# Mutating a nanobody against a bacterial HTH cro/C1-type domain-containing protein

Target sequence: MSTETIGEKLRHIREEKELPLRKVAALLDIDVAILSKMERGERRITKEVVLKLADIYGYNADDLLVSFLSDKILYEIQDEDLGIEALKVAEERAKYIKANKKK

Starting nanobody sequence: QVQLVESGGGSVQAGGSLRLSCAASGNTSSIHVVGWFRQAPGKEREGVAALNSKYDLAYYADSVKGRFTVSLDNAKNTVYLQMNSLKPEDTALYYCAARLSPSRYGYLEAEGYNYWGQGTQVTVSA

The two are predicted to dock like this:
């Protein structure tokens, strides 16, 4: 099981493709420092940036979006003693809601 | 709307080189990514390399990294796959493919490509 943040995952993908920070930051039209902070988890990464990086890296966007959403969820529950129990309930509720939309 | 024709396949001995060409015609200005795929008998088609001309970035499967190079000749609307240090495992029918827009699929995933050539055979003997 991976404990990798979305920022760490994006950094590893960039490094595997041998792309320097400066090049990717230029493609995103942002400062190198901002991209570096995003990769280290010190700056929020938006869904828009995740999707643009998926395109830049030629990487499966669904895989990156799952990692992105997972981080958002973990951030909300990380200091909650009942966080894992709440996740179990949320999963069951999500399954129920999805079943009702299909009817 | 986009037509793709591969050429340059053939037979070579292990360690040899080949350069494949993918000539594009039709609405070529709309092409986002050109990918190279290969299929050996009895195997699934697999992504080999891709070129995104918007970002001028190339993408490679681990199995070919360092041996294969993809490039573009804009004047001829032709993408090349330079294959060096060829191995018998590289034997396959090679296809080029194009996608016109971003998709949820990575560039080495065949599902993201709308236009396909007919393929060119590459055979590498020991």
């Amino acid at each position: 099981m991976s404990t990798e943040t979305i920022g760490e995952k994006l950094r590893h993908i960039r490094e595997e493709k041998e792309l320097p920070l400066r090049k990717v930051a230029a493609l995103l039209d942002i400062d190198v420092a901002i991209l570096s902070k995003m990769e280290r988890g010190e700056r929020r990464i938006t869904k828009e940036v995740v999707l643009k990086l998926a395109d830049i890296y030629g990487y499966n966007a669904d895989d990156l979006l799952v990692s992105f959403l997972s981080d958002k969820i973990l951030y909300e529950i990380q200091d909650e003693d009942l966080g894992i129990e709440a996740l179990k309930v949320a999963e069951e509720r999500a399954k129920y809601i999805k079943a009702n939309k299909k009817k | 709307q986009v037509q793709l024709v591969e050429s340059g396949g053939g037979s070579v001995q292990a360690g040899g080189s080949l350069r494949l060409s993918c000539a594009a015609s039709g609405n070529t200005s709309s092409i986002h990514v050109v990918g190279w795929f290969r299929q050996a008998p009895g195997k699934e088609r697999e992504g080999v390399a891709a070129l995104n001309s918007k970002y001028d970035l190339a993408y490679y499967a681990d199995s070919v990294k360092g041996r294969f190079t993809v490039s573009l000749d804009n004047a001829k609307n032709t993408v090349y796959l330079q294959m060096n240090s060829l191995k018998p495992e590289d034997t396959a029918l090679y296809y080029c493919a194009a996608r016109l827009s971003p998709s949820r699929y990575g560039y080495l995933e065949a599902e993201g490509y709308n236009y396909w050539g007919q393929g060119t055979q590459v055979t590498v003997s020991a």

The target is a bacterial HTH cro/C1-type domain-containing protein, and the binder is a 126-residue nanobody. Residues are numbered sequentially along each chain, not by an antibody scheme. All structures and binding outcomes here are computed, not measured.

The site centres on target residues D55 to D62, where helical D55, I56 and Y57 lead through a loop at G58 to N60 into helical A61 and D62. Target L19, K23 and L27 lie alongside. The nanobody meets this surface with H32 from CDR1, Y55, L57 and Y59 from CDR2, and P102, R104, Y107 and E109 from CDR3.

Each variant is made from, and compared with, the parent sequence, meaning the best design so far.

## 1. K54I + R104N

K54I + R104N is predicted to weaken binding. Binder K54 has no stable contact, but R104 forms a salt bridge with target D62 and a backbone hydrogen bond with target A61. Short, neutral asparagine cannot keep the charge pairing. That is a plausible cause, although the variant cannot be placed reliably on the target and either mutation could contribute.

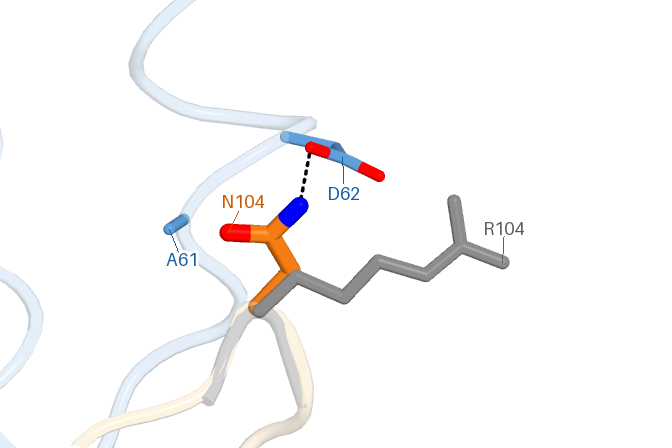
R104N beside target A61 and D62, with the old side chain in gray, the new one in orange and target residues in blue. Throughout, dashed lines are the polar contacts of just the one model drawn; a bond that most other predictions lack is treated as absent in the text.

## 2. N52D + Y55D

If N52D + Y55D were made, binding would probably be severely compromised. Binder Y55 rests against target L27, D55 and I56 and hydrogen-bonds to that aspartate, which binder N52 only grazes. No dependable bound structure emerges for the variant. It likely suffers both from losing the aromatic ring and from bringing negative charges near target D55.

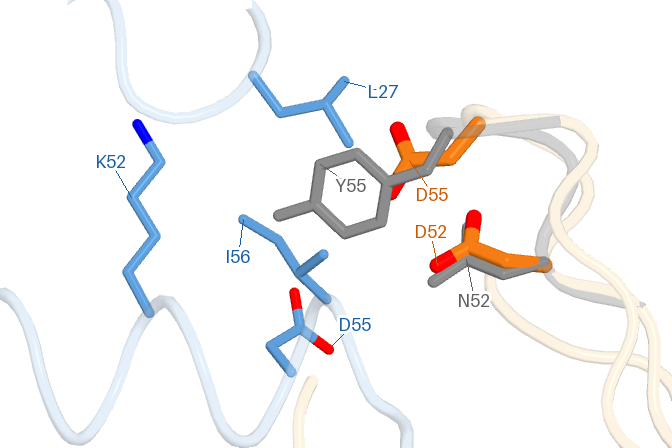
N52D + Y55D overlaid on the parent's pose, with target L27, K52, D55 and I56.

## 3. L57M + G106R

Next to the parent sequence, the L57M + G106R variant is predicted to bind far worse. Binder L57 lies against target L19 and K23, while binder G106 skims the target loop from G58 to N60. Flexible methionine may pack less well, and arginine may crowd the loop. With the variant's placement uncertain, both remain inferences.

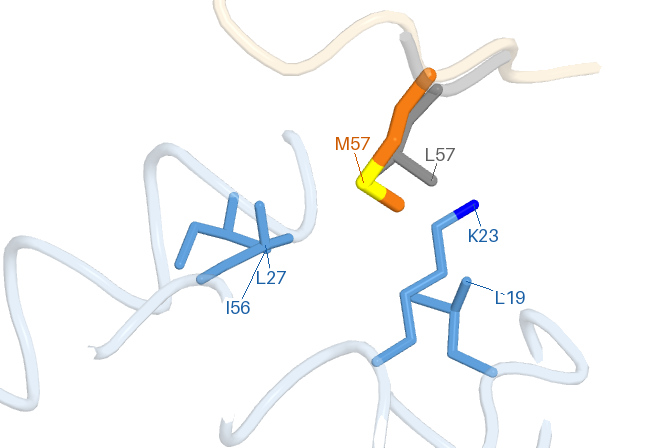
L57M with target L19, K23, L27 and I56.

## 4. Y55F + R104T

For Y55F + R104T, the computed verdict is destabilizing for binding. Phenylalanine keeps the ring but lacks the hydroxyl that can bond to target D55, and threonine cannot form a salt bridge with target D62. The new contacts are unresolved, and either loss could matter. The starting design remains the parent sequence.

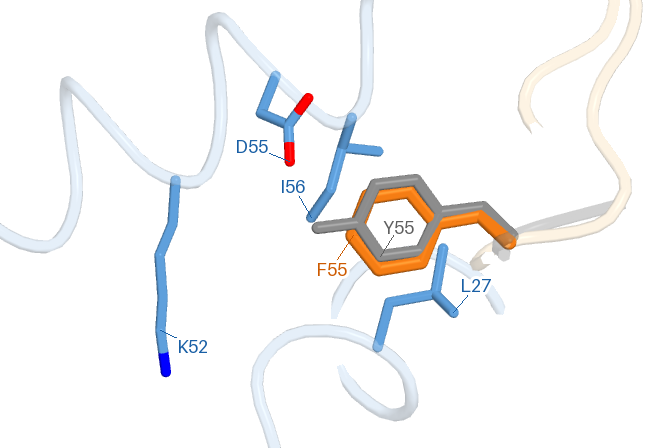
Y55F with target L27, K52, D55 and I56.

## 5. V33T + A58T

With V33T + A58T, predicted binding improves over the parent sequence. Neither binder position touches the target consistently, before or after, so contacts do not explain the gain. The threonines might influence how CDR1 and CDR2 sit, but their separate effects are unknown. Both are carried forward.

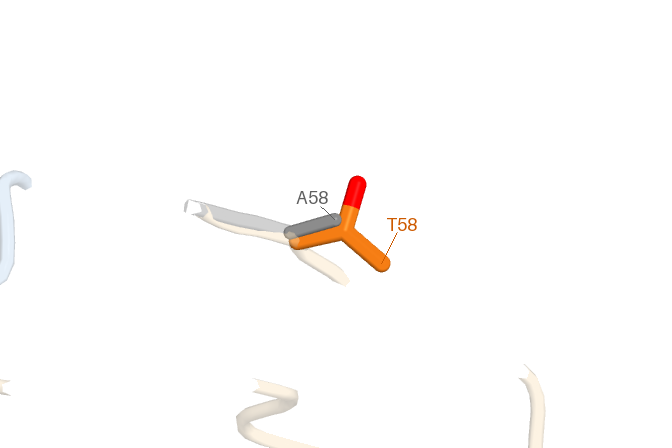
A58T, with no target residue near enough to be drawn.

## 6. Y55L

Y55L is a large predicted regression from the parent sequence. Leucine is hydrophobic, but it offers neither the broad ring that covers target L27 and I56 nor a hydroxyl for target D55. The variant finds no convincing position on the target. Because this mutation stands alone, it suggests that binder position 55 needs more than a nonpolar side chain.

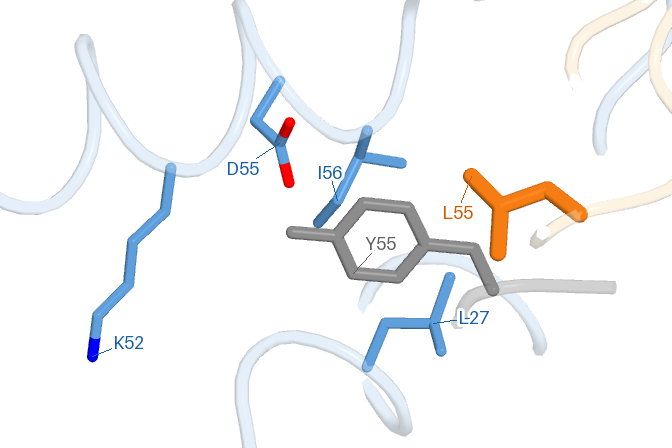
Y55L with target L27, K52, D55 and I56.

## 7. Y105K + G106V

Y105K + G106V sharply weakens modelled binding. Binder Y105 only brushes target N60, and binder G106 lightly touches target G58, Y59 and N60. Light contact need not mean spare room: glycine fits tight spaces and allows backbone angles that valine resists. This may explain the loss, though the bound arrangement is unclear and the lysine could share responsibility.

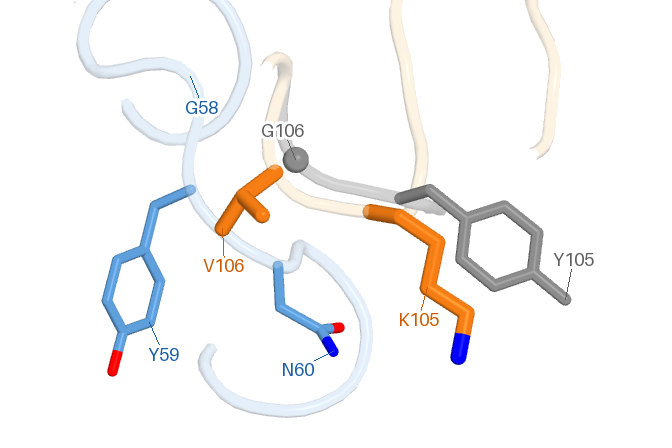
Y105K + G106V with target G58, Y59 and N60.

## 8. Y55S + D56K

Making Y55S + D56K would probably compromise binding severely. Binder D56 has no lasting target contact, whereas Y55 lies across target L27, D55 and I56. Serine retains a hydroxyl but is much too small to cover that patch. Lost packing is a likely explanation, but there is no trustworthy model of the complex, and the charge reversal is not tested alone.

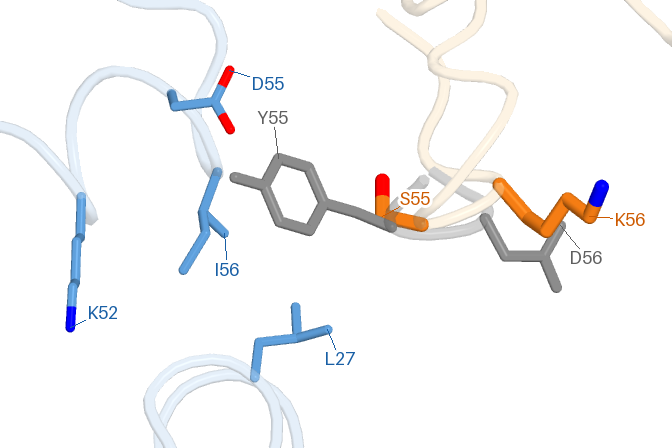
Y55S + D56K with target L27, K52, D55 and I56.

## 9. K54F + T58A

Compared with the parent sequence, the K54F + T58A variant is expected to bind worse. In this parent, binder K54 forms a salt bridge with target D55, and phenylalanine makes no stable contact in its place. T58A undoes part of variant 5, although neither residue there engages the target. The decline could reflect the lost charge pair, the reversion or both.

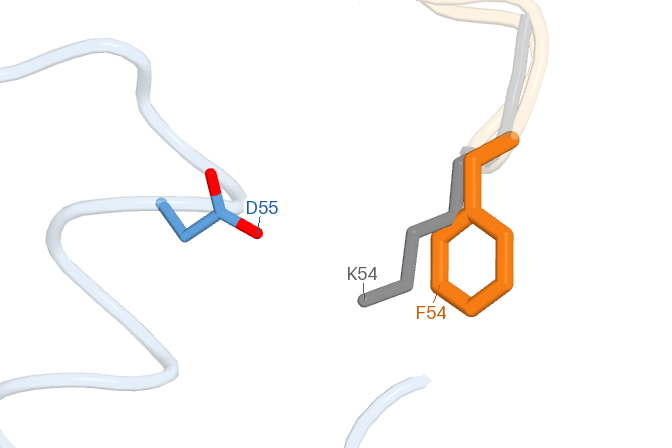
K54F with target D55.

## 10. R104N

The prediction for R104N alone is strongly destabilizing for binding. Binder R104 lies along target D62 and pairs with its charge, while the asparagine variant has no well-defined binding mode. In principle asparagine could keep the backbone hydrogen bond to target A61, so the result points to arginine's reach and charge. The milder loss in variant 1 comes from a different parent and is not directly comparable.

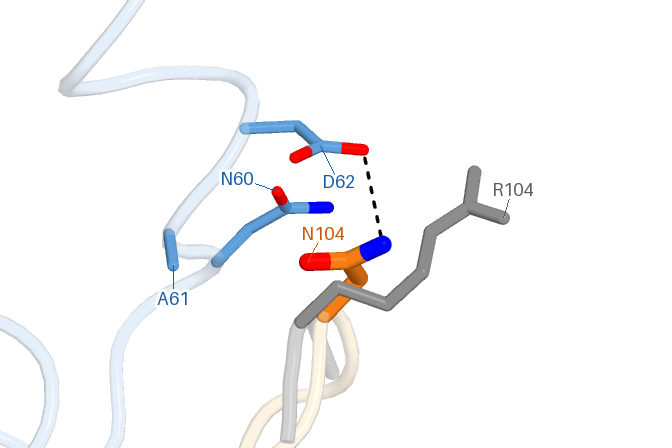
R104N with target N60, A61 and D62.

## 11. Y107V

With Y107V, computed binding improves over the parent sequence. Valine gives up the tyrosine's hydrogen bonds to target D55 but keeps both the backbone hydrogen bond and the packing with target G58.

Other contacts shift too. Binder N52 now hydrogen-bonds to the side chain and backbone of target D55, while binder Y55 loses its hydrogen bond to that residue. Binder L57 trades target L19 for I56. The smaller side chain may let CDR2 settle into a better fit, showing why a mutation should be judged across the whole interface. Y107V joins the parent sequence.

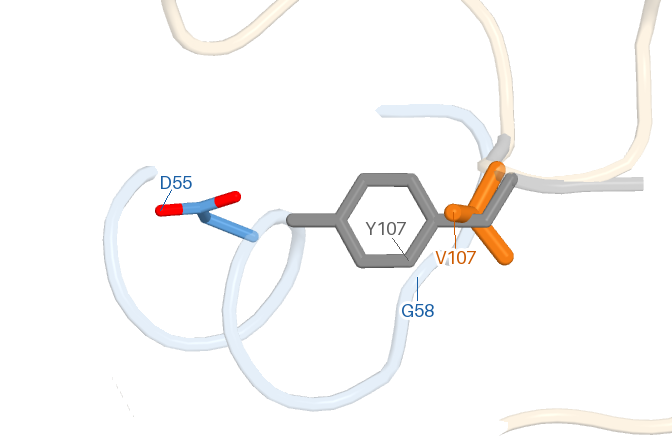
Y107V with target D55 and G58.

## 12. Y55V + G106T

Y55V + G106T marks a steep predicted decline from the parent sequence. Even without its hydrogen bond, binder Y55 covers target L27, D55 and I56, a span that valine probably cannot match. Threonine also adds a branched side chain where binder G106 approaches the target loop. The variant's contacts cannot be assigned, so the two effects remain entangled.

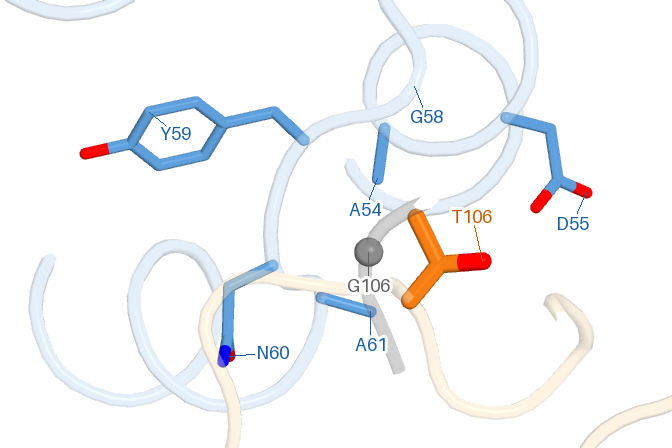
G106T with target A54, D55, G58, Y59, N60 and A61.

## 13. P102F + E109I

P102F + E109I is predicted to weaken binding greatly. Binder P102 sits against target D55, and binder E109 hydrogen-bonds to target N60. Phenylalanine adds bulk and removes proline's restraint on CDR3, while isoleucine's side chain cannot form hydrogen bonds. Either change could explain why no reliable complex is obtained.

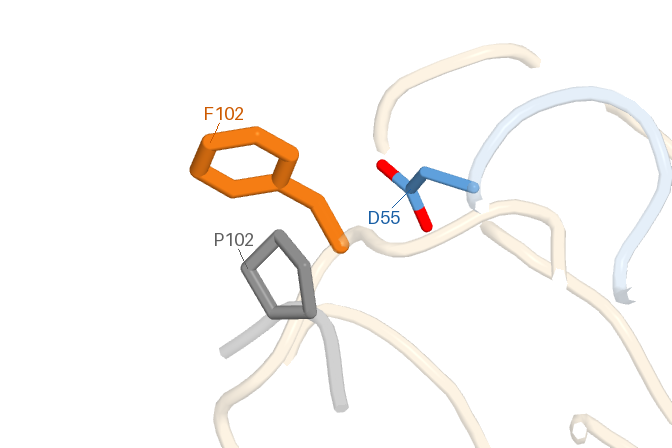
P102F overlaid on the parent's pose, with target D55.

## 14. L57I + Y59A

If L57I + Y59A were introduced, binding would probably suffer badly. Binder Y59 lies over target I56, Y57 and G58 and hydrogen-bonds to the I56 backbone, roles that alanine's methyl group is unlikely to fill. Isoleucine more subtly reshapes binder position 57, which also meets target I56. The missing tyrosine seems the likelier cause, but it is not isolated and the variant's orientation is uncertain.

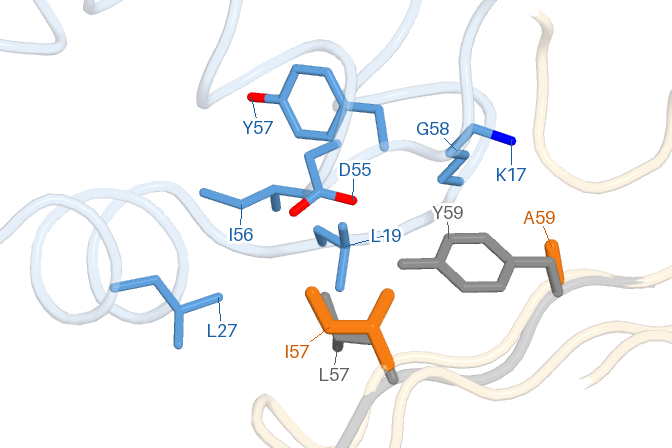
L57I + Y59A overlaid on the parent's pose, with target residues including L19, I56, Y57 and G58.

## 15. Y55F + G106T

Next to the parent sequence, the Y55F + G106T variant binds far worse in the prediction. Binder Y55 now contributes packing on target L27, D55 and I56, which phenylalanine might be expected to preserve, yet no credible bound geometry results. Suspicion therefore falls on replacing binder G106 beside the target loop. However, Y55F also appears in the unfavorable variant 4 and cannot be assumed harmless.

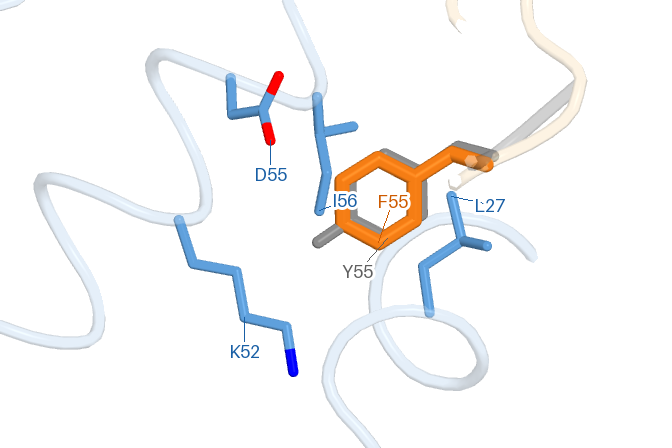
Y55F with target L27, K52, D55 and I56.

## 16. R104F

For R104F, the computed verdict is strongly destabilizing for binding. Phenylalanine is large but cannot reproduce arginine's salt bridge with target D62, and its own contacts are undetermined. Together with R104N, this suggests that neither bulk nor polarity is enough, and that a long, positively charged side chain suits this acidic spot.

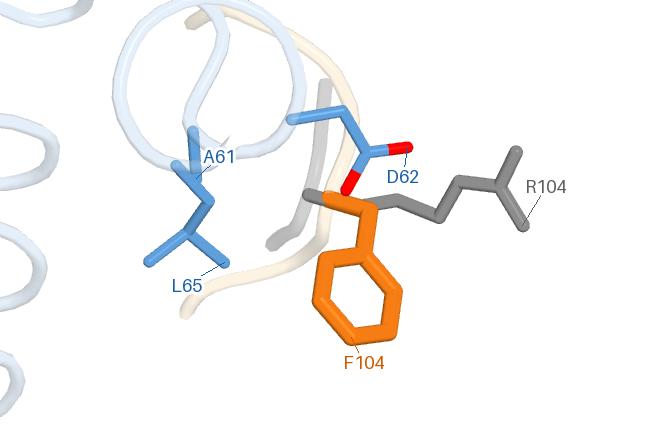
R104F overlaid on the parent's pose, with target A61, D62 and L65.

## 17. S53L + R99K

With S53L + R99K, modelled binding improves over the parent sequence. Binder position 53 makes no persistent contact as serine or leucine, and the faint contact of binder R99 with target D55 fades with lysine. The contacts do not account for the gain, and neither mutation can be credited alone. Both are kept.

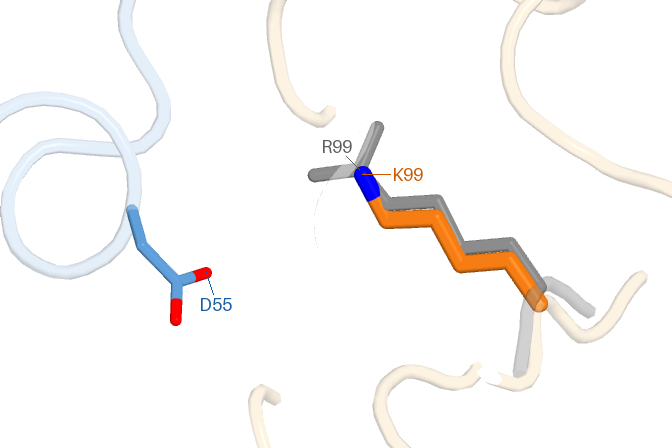
R99K with target D55.

## The resulting design

The best design overall carries V33T + S53L + A58T + R99K + Y107V. It is predicted to bind far better than the starting nanobody, with moderate confidence in the modelled interface.

Final sequence: QVQLVESGGGSVQAGGSLRLSCAASGNTSSIHTVGWFRQAPGKEREGVAALNLKYDLTYYADSVKGRFTVSLDNAKNTVYLQMNSLKPEDTALYYCAAKLSPSRYGVLEAEGYNYWGQGTQVTVSA

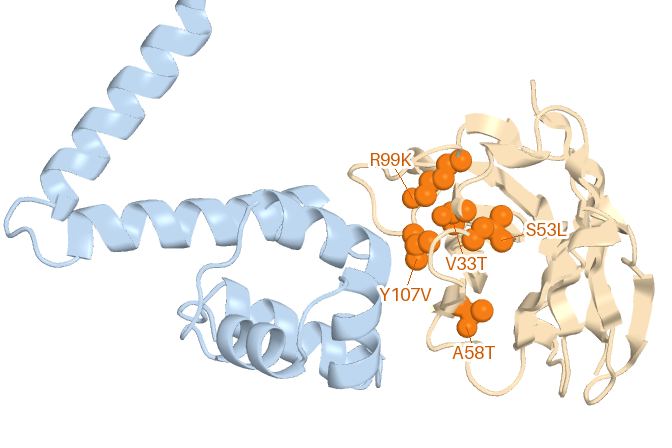
The final complex, with the target in pale blue, the binder in pale orange and side chains that differ from the start as orange spheres.

## What this target wants from a binder

The predictions favor tyrosine at binder position 55, covering target L27, D55 and I56, and arginine at position 104, pairing with target D62. Single mutations support both preferences. Tyrosine at binder position 59 also appears valuable for its packing and its hydrogen bonds to the target backbone, though that evidence comes from a double mutation.

Around target D55, the favored design supplies hydrogen bonds from binder H32 and N52 and compact packing from P102, while binder L57 meets target I56. At binder position 107, valine is preferred to tyrosine and preserves the backbone hydrogen bond with target G58. The paired gains at binder positions 33 and 58, and at 53 and 99, suggest that residues with little direct contact matter too.

The predictions argue against shrinking binder Y55 or removing the charge of R104. More tentatively, because these changes occur only in pairs, they also discourage adding acidic residues near target D55, stripping the ring from binder Y59, or giving binder G106 a side chain.